# Fitting a nanobody to a phage protein

A phenylalanine stands out at the binding site of this phage protein, forming a hydrophobic patch with two leucines beside a strongly acidic stretch of helix. The binder is a nanobody that reaches this surface with three loops, CDR1, CDR2 and CDR3. All structures and binding effects here are computed predictions, not laboratory measurements.

Target sequence: MEKSQFEELKNGVQEIIDLMVAKDTKAANNKLLEVSEKLDEFLDHTDEDDDLIEISKYQVLINQLFQKINPEEEGE

Starting nanobody: QVQLQESGGGLVQAGGSLRLSCTTSGFTSSSPTISWFRQAPGEEREFVGAIRSGRGTTDYADSVKGRFTISRDNAKNTFYLQMNSLKTEDTAVYYCAKEAPGMSGFYVSDMAYWGQGTQVTVSS

Folding the sequences together gives this model.
Amino acid sequence: MEKSQFEELKNGVQEIIDLMVAKDTKAANNKLLEVSEKLDEFLDHTDEDDDLIEISKYQVLINQLFQKINPEEEGE
Amino acid sequence: QVQLQESGGGLVQAGGSLRLSCTTSGFTSSSPTISWFRQAPGEEREFVGAIRSGRGTTDYADSVKGRFTISRDNAKNTFYLQMNSLKTEDTAVYYCAKEAPGMSGFYVSDMAYWGQGTQVTVSS
Repeated sequence: MEKSQFEELKNGVQEIIDLMVAKDTKAANNKLLEVSEKLDEFLDHTDEDDDLIEISKYQVLINQLFQKINPEEEGE
Repeated sequence: QVQLQESGGGLVQAGGSLRLSCTTSGFTSSSPTISWFRQAPGEEREFVGAIRSGRGTTDYADSVKGRFTISRDNAKNTFYLQMNSLKTEDTAVYYCAKEAPGMSGFYVSDMAYWGQGTQVTVSS
């Protein structure tokens, strides 16, 4: 994974957090989906174990942020 | 806001073909990962296949492999499920769905967004 792609993921997460602080949940949800699609693309193109581990950490983080913004997923 | 809408269902004879469409809106990407599921009467929803973002790698359930093909038209924000050699057991409501952010599996529980469904009925 190129450094610019990793930096893009990091910046995307920071933008999500900033939008959550601003209470702009619509924009935060849109950004969550955007970053999630980037992670899927990176999974498709990487074969290095260290990169896979790092992508996995972002996947967990993104899902945790999604759950925090959209807390109605229990039982459904 | 993300929305998914299926169309193209109908009645078809066994051995026939049918193409379903899934129109997407509210995505920032023109080629998001999209999954197809189906639900027969009295059954739980089951995975049919998916097309991943980027290169468009496809995955299929064993029961449809070789008969169904997923494709997309990025200019129209539309995904297709081409169903060939249809069998009566393919009768179901077909759904397109989008994974919750950060999920990468093919389980119903991984999906956060669903279309309304389109009925496919395969007669003998």

Numbering runs sequentially along each chain, without an antibody scheme, and residues are the binder's unless marked as the target's. At the start, Ala100, Pro101 and Ala112 surround that phenylalanine, target Phe66, while all three loops touch target Glu37.

Trial 1. With Arg55Tyr/Pro101Thr, predicted binding deteriorates sharply relative to the starting design. Before the change, Arg55 in CDR2 hydrogen-bonds to target His45, and Pro101 in CDR3 nestles against target Leu32, Leu33 and Phe66. The variant cannot be placed reliably. Polar threonine may suit that greasy patch poorly, but either mutation could be responsible.

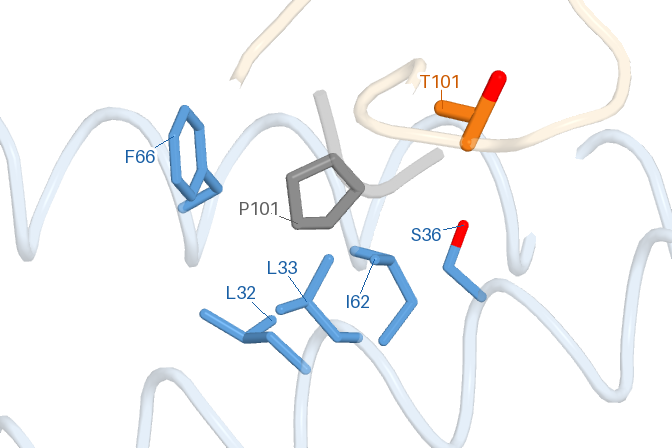
Pro101Thr, overlaid on the earlier pose near target Leu32, Leu33 and Phe66, with the old side chain gray, the new one orange and target residues blue. Here and below, any dashes link polar atoms that lie close in one sampled model; the text follows the consensus of the predictions, so the two can differ.

Trial 2. With Thr33Ser/Ala100Gly, predicted affinity falls. The backbone of Thr33 in CDR1 bonds to target Glu37, and Ala100 in CDR3 touches target Phe66, but the variant has no dependable pose. Each mutation removes a methyl group, which may cost packing or loosen a loop.

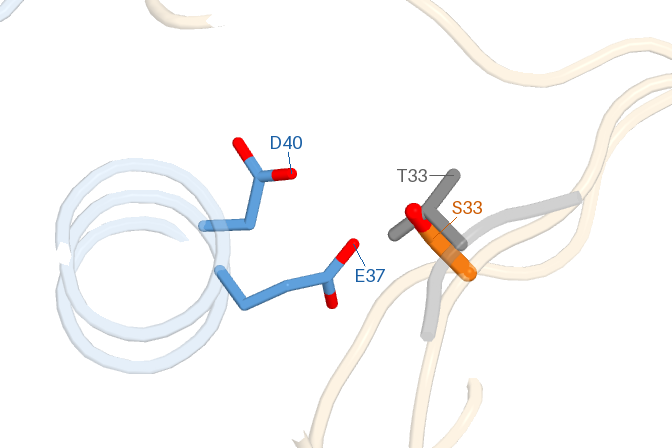
Thr33Ser beside target Glu37 and Asp40.

Trial 3. With Pro32Ile, the modelled association seems to improve, and this becomes the working design. Pro32 in CDR1 rests on target Glu37, whereas isoleucine makes no lasting contact. The binder shifts, losing Lys98's salt bridge to target Glu37 but gaining hydrogen bonds from Thr28 to that glutamate and from Ser29 to target Glu41. Removing proline's rigid ring may let the loop present its donors better.

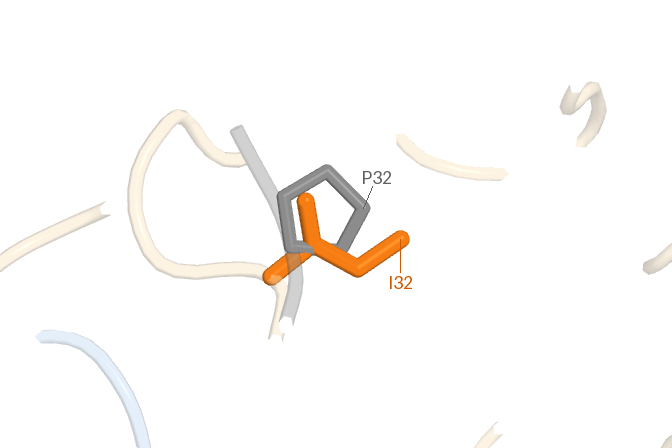
Pro32Ile, with the old binder overlaid on the new pose.

Trial 4. With Thr28Asn, predicted binding deteriorates relative to the working design. Thr28 in CDR1 holds target Glu37 through both backbone and side chain. Asparagine bonds to target Glu34 instead, and the pose moves, breaking Ser29's bond to target Glu41. A short hydroxyl side chain may keep the loop better aligned.

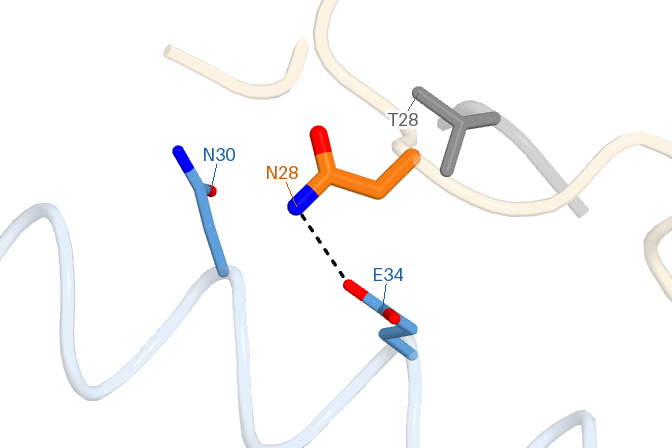
Thr28Asn near target Asn30 and Glu34, with the old binder overlaid on the new pose.

Trial 5. With Met103Leu/Phe106Tyr, computed affinity rises, and both CDR3 mutations are kept. Leucine lies against target Asn63 just as methionine does, and neither ring at position 106 touches the target consistently. The contacts do not explain the gain.

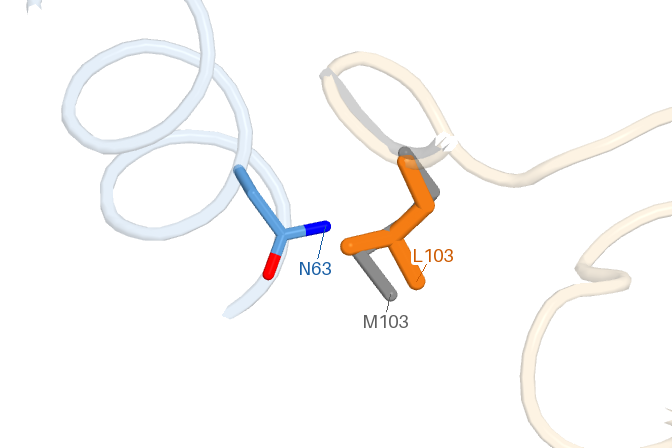
Met103Leu beside target Asn63.

Trial 6. With Ser29His, the modelled association seems to deteriorate greatly. Histidine trades serine's hydrogen bond to target Glu41 for a backbone bond to target Glu37. Nearby in CDR1, Ser31 loses its hold on target Asp40, Glu41 and Asp44, suggesting that the bulkier ring disturbs how the loop sits.

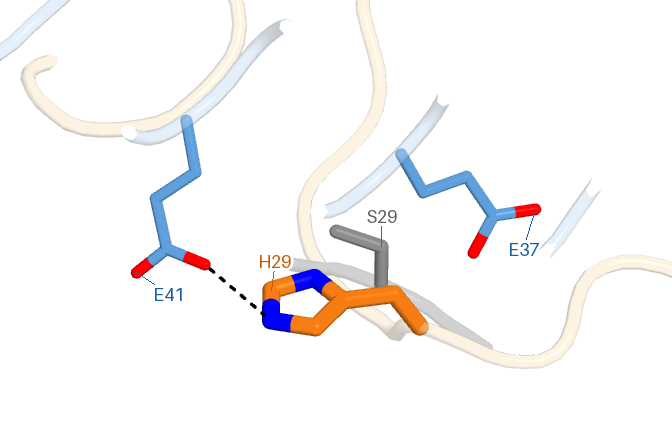
Ser29His near target Glu37 and Glu41, with the old binder overlaid on the new pose.

Trial 7. With Ser29Gln/Gly54Leu, predicted binding is far weaker than the working design's. Glutamine gives up serine's contacts with target Glu37 and Glu41. Gly54 in CDR2 only grazes target Asp44, and leucine does little more. Ser31 and Arg55 each lose a hydrogen bond, so added bulk in either loop may displace its neighbours.

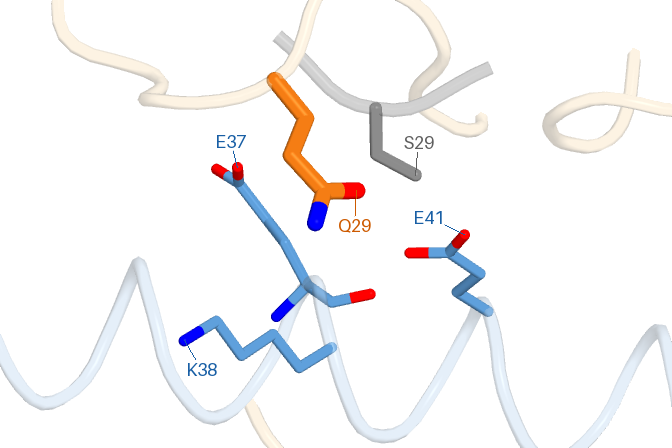
Ser29Gln beside target Glu37, Lys38 and Glu41.

Trial 8. With Glu99Asn/Ser104Thr, predicted affinity rises, and both CDR3 mutations join the working design. Position 99 has no stable contact before or after, Thr104 newly brushes target Leu43 and Gln59, and Ser29 gains a backbone bond to target Glu37. Shedding a negative charge near an acidic surface may help, though neither mutation is tested alone.

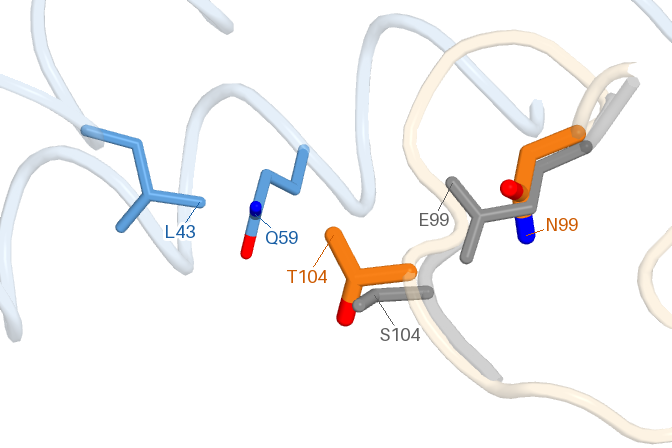
Glu99Asn/Ser104Thr with target Leu43 and Gln59.

Trial 9. With Arg55Lys, the modelled association seems to deteriorate. By now Arg55 hydrogen-bonds to the backbone of target Leu43, Asp44 and Thr46 and forms a salt bridge with target Asp47. Lysine merely skims target Asp44. Positive charge alone appears insufficient: arginine's branched tip can reach several acceptors at the helix's end at once.

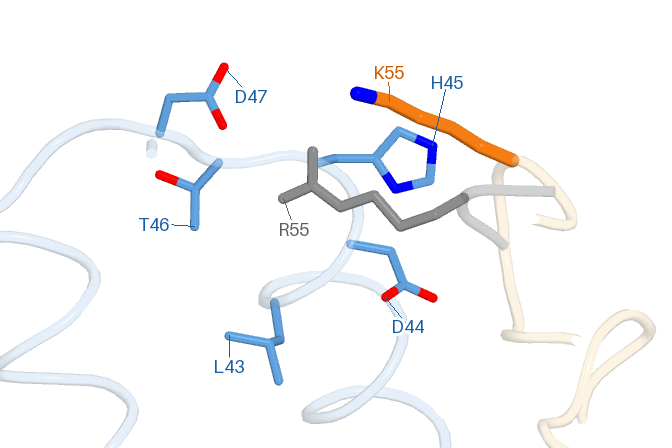
Arg55Lys beside target Leu43 through Asp47.

Trial 10. With Arg55His/Pro101Val, predicted binding deteriorates severely against the working design, and no trustworthy pose emerges. Histidine is probably too short for arginine's network. Valine stays hydrophobic but lacks the proline ring that fits against target Leu32, Ser36 and Phe66. Their effects cannot be separated.

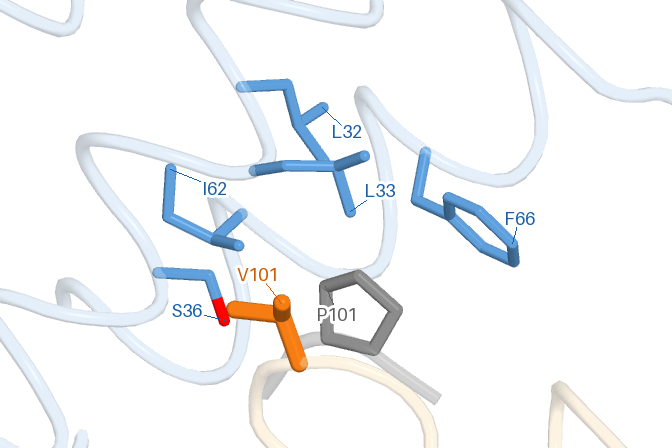
Pro101Val, overlaid on the earlier pose near target Leu32, Ser36 and Phe66.

Trial 11. With Gly54Glu/Gly102Ala, computed affinity falls steeply. Gly54 sits by target Asp44, and Gly102 in CDR3 lightly touches target Ser36, Gln59, Ile62 and Asn63. The variant's placement is uncertain, so charge repulsion at the first position and crowding at the second remain guesses.

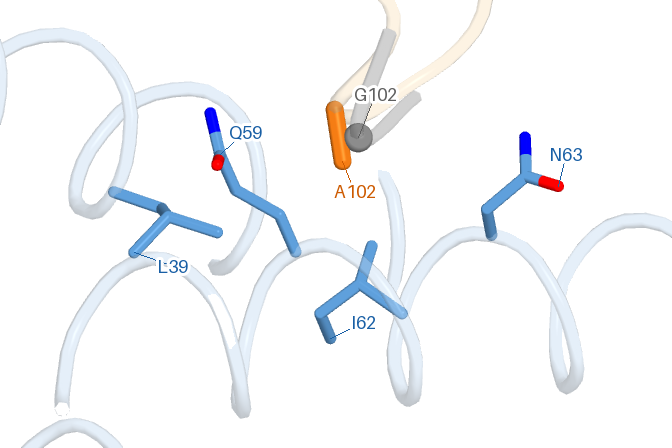
Gly102Ala among target Leu39, Gln59, Ile62 and Asn63.

Trial 12. With Ser31Lys/Tyr113Arg, the modelled association seems much weaker. Ser31 tucks against target Asp40 and Glu41 and bonds to target Asp44, while Tyr113 in CDR3 meets target Phe66. The variant finds no convincing pose. Extra positive charge apparently cannot make up for replacing a snug hydroxyl and an aromatic ring together.

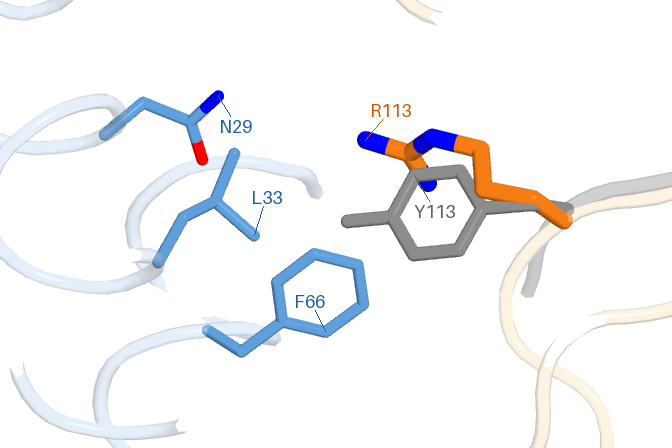
Tyr113Arg, overlaid on the earlier pose near target Leu33 and Phe66.

Trial 13. With Asn99Arg/Tyr106Phe, predicted binding drops far below the working design's. Unlike asparagine, Arg99 reaches target Asp40 and forms a salt bridge, while position 106 still has no regular partner. However, the binder moves, and Thr28 and Ser29 lose their hydrogen bonds to target Glu37. Whichever mutation drives the shift, those losses may outweigh the bridge.

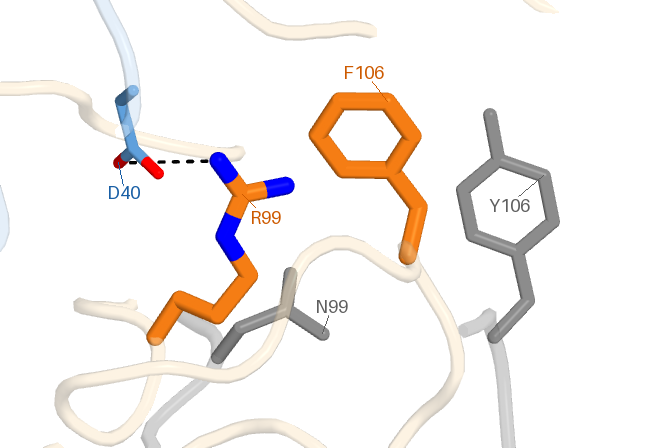
Asn99Arg/Tyr106Phe with target Asp40.

Trial 14. With Gly54Asp/Tyr113Phe, expected affinity falls sharply. Phe113 keeps the contact with target Phe66 and adds target Leu33. Asp54 presses a negative charge against target Asp44, and Arg55 loses its bonds to the backbone of target Leu43 and Asp44. A side chain at position 54 plausibly unsettles the arginine, although the pair leaves this unproven.

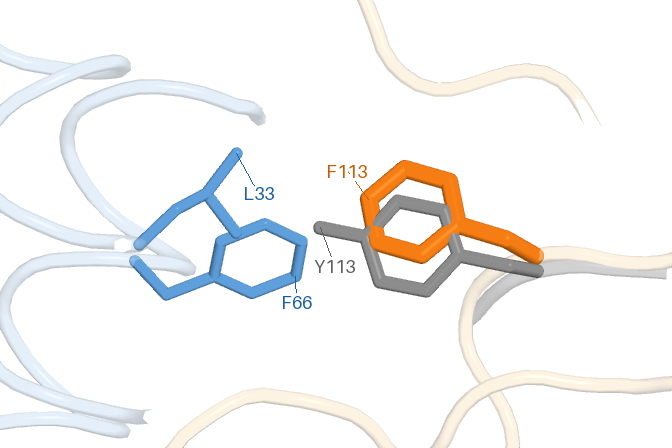
Tyr113Phe beside target Leu33 and Phe66.

Trial 15. With Ser31Thr, the modelled association seems to deteriorate. Threonine retains a hydroxyl, yet serine's close packing and its bond to target Asp44 give way to a faint touch on target Glu41. There may be no room for even one more methyl group.

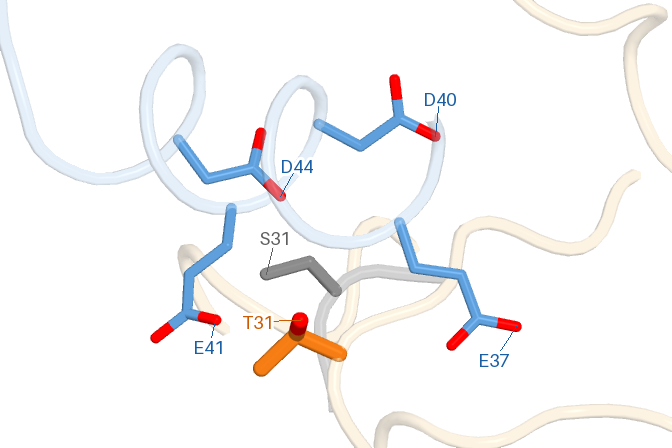
Ser31Thr beside target Asp40, Glu41 and Asp44.

Trial 16. With Ser29Phe, predicted binding deteriorates relative to the working design. The ring spreads over target Leu33, Glu34 and Glu37, but the pose shifts, and positions 28 and 29 stop hydrogen-bonding to target Glu37. Broader packing looks like a poor exchange for those bonds.

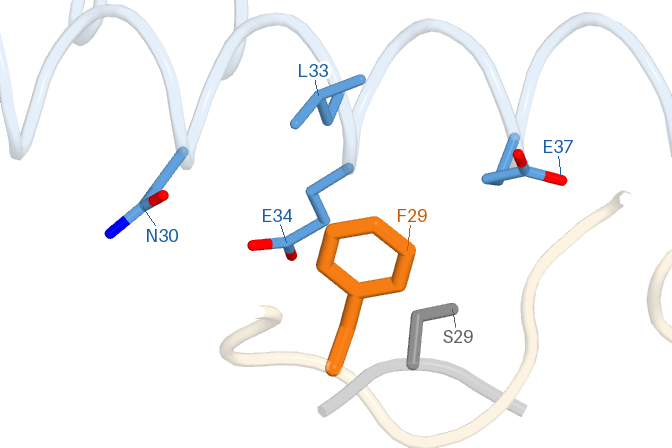
Ser29Phe near target Leu33, Glu34 and Glu37, with the old binder overlaid on the new pose.

Trial 17. With Ala100Ile, computed affinity falls a long way. Isoleucine touches target Phe66 as alanine does, but the binder repositions. Target Glu37 regains its salt bridge with Lys98 and loses its hydrogen bonds to Thr28 and Ser29. Extra bulk in CDR3 may lever CDR1 out of place.

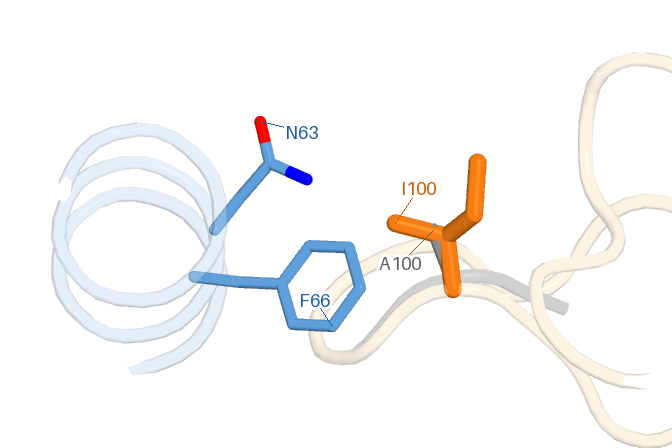
Ala100Ile beside target Asn63 and Phe66.

Trial 18. With Gly102Thr/Leu103Ser, the modelled association seems to deteriorate badly. Thr102 makes firmer contacts than glycine, including hydrogen bonds to target Ser36 and Asn63, while Ser103 loses leucine's contact with target Asn63. The pose changes and Thr28 and Ser29 again lose their bonds to target Glu37, which may cancel any local gain.

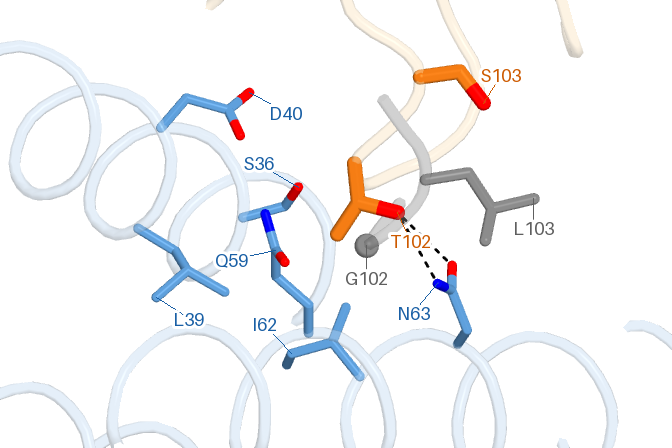
Gly102Thr/Leu103Ser among target Ser36, Gln59, Ile62 and Asn63.

Trial 19. With Ser29Phe/Ser30Gly, predicted binding deteriorates sharply relative to the working design. Phe29 leans on target Glu34 and Glu37 in a shifted pose that breaks Thr28's bonds. Position 30 has no persistent contact either way, yet the drop exceeds that of Ser29Phe alone, hinting that Ser30 helps shape CDR1.

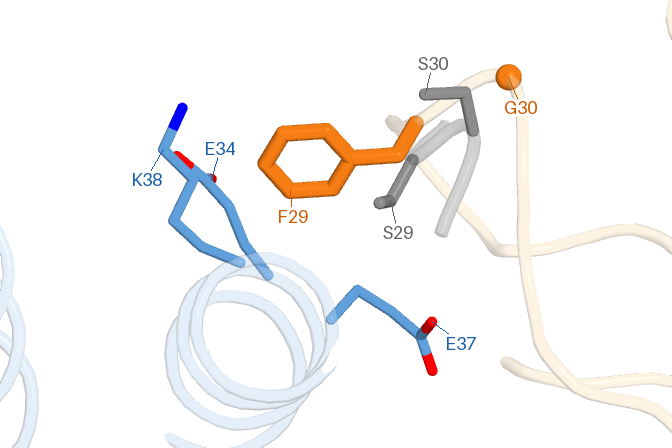
Ser29Phe/Ser30Gly near target Glu34, Glu37 and Lys38, with the old binder overlaid on the new pose.

The best design comes from trial 8 and carries Pro32Ile/Glu99Asn/Met103Leu/Ser104Thr/Phe106Tyr. It is predicted to bind far better than the start, with moderate confidence in the interface.

Final nanobody: QVQLQESGGGLVQAGGSLRLSCTTSGFTSSSITISWFRQAPGEEREFVGAIRSGRGTTDYADSVKGRFTISRDNAKNTFYLQMNSLKTEDTAVYYCAKNAPGLTGYYVSDMAYWGQGTQVTVSS

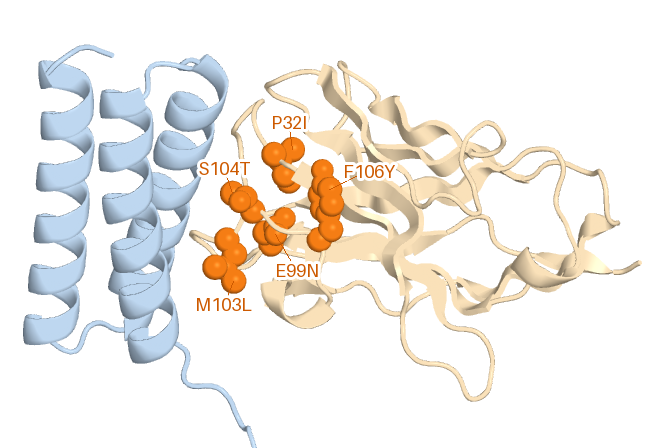
The final complex, with the target pale blue, the binder pale orange and the side chains that differ from the start as orange spheres.

Along the target's acidic helix, the predictions favor small hydrogen-bond donors: Thr28 and Ser29 at target Glu37, and Ser31 at target Asp40, Glu41 and Asp44, with isoleucine preferred to proline at binder position 32. At the helix's end they favor Arg55, which reaches both the target's backbone and its Asp47. Around target Phe66 they favor compact nonpolar Ala100, Pro101 and Ala112 alongside aromatic Tyr113, with Leu103 against target Asn63. Neutral Asn99 and the glycines at 54 and 102 also look worth keeping, though that evidence, like Leu103's, comes only from paired mutations.

The predictions argue against enlarging binder positions 29, 31 or 100, placing an acid beside target Asp44, or assuming that any positive charge will suit an acidic surface. New salt bridges and extra packing do not improve predicted binding here when they cost Thr28 its hydrogen bonds to target Glu37.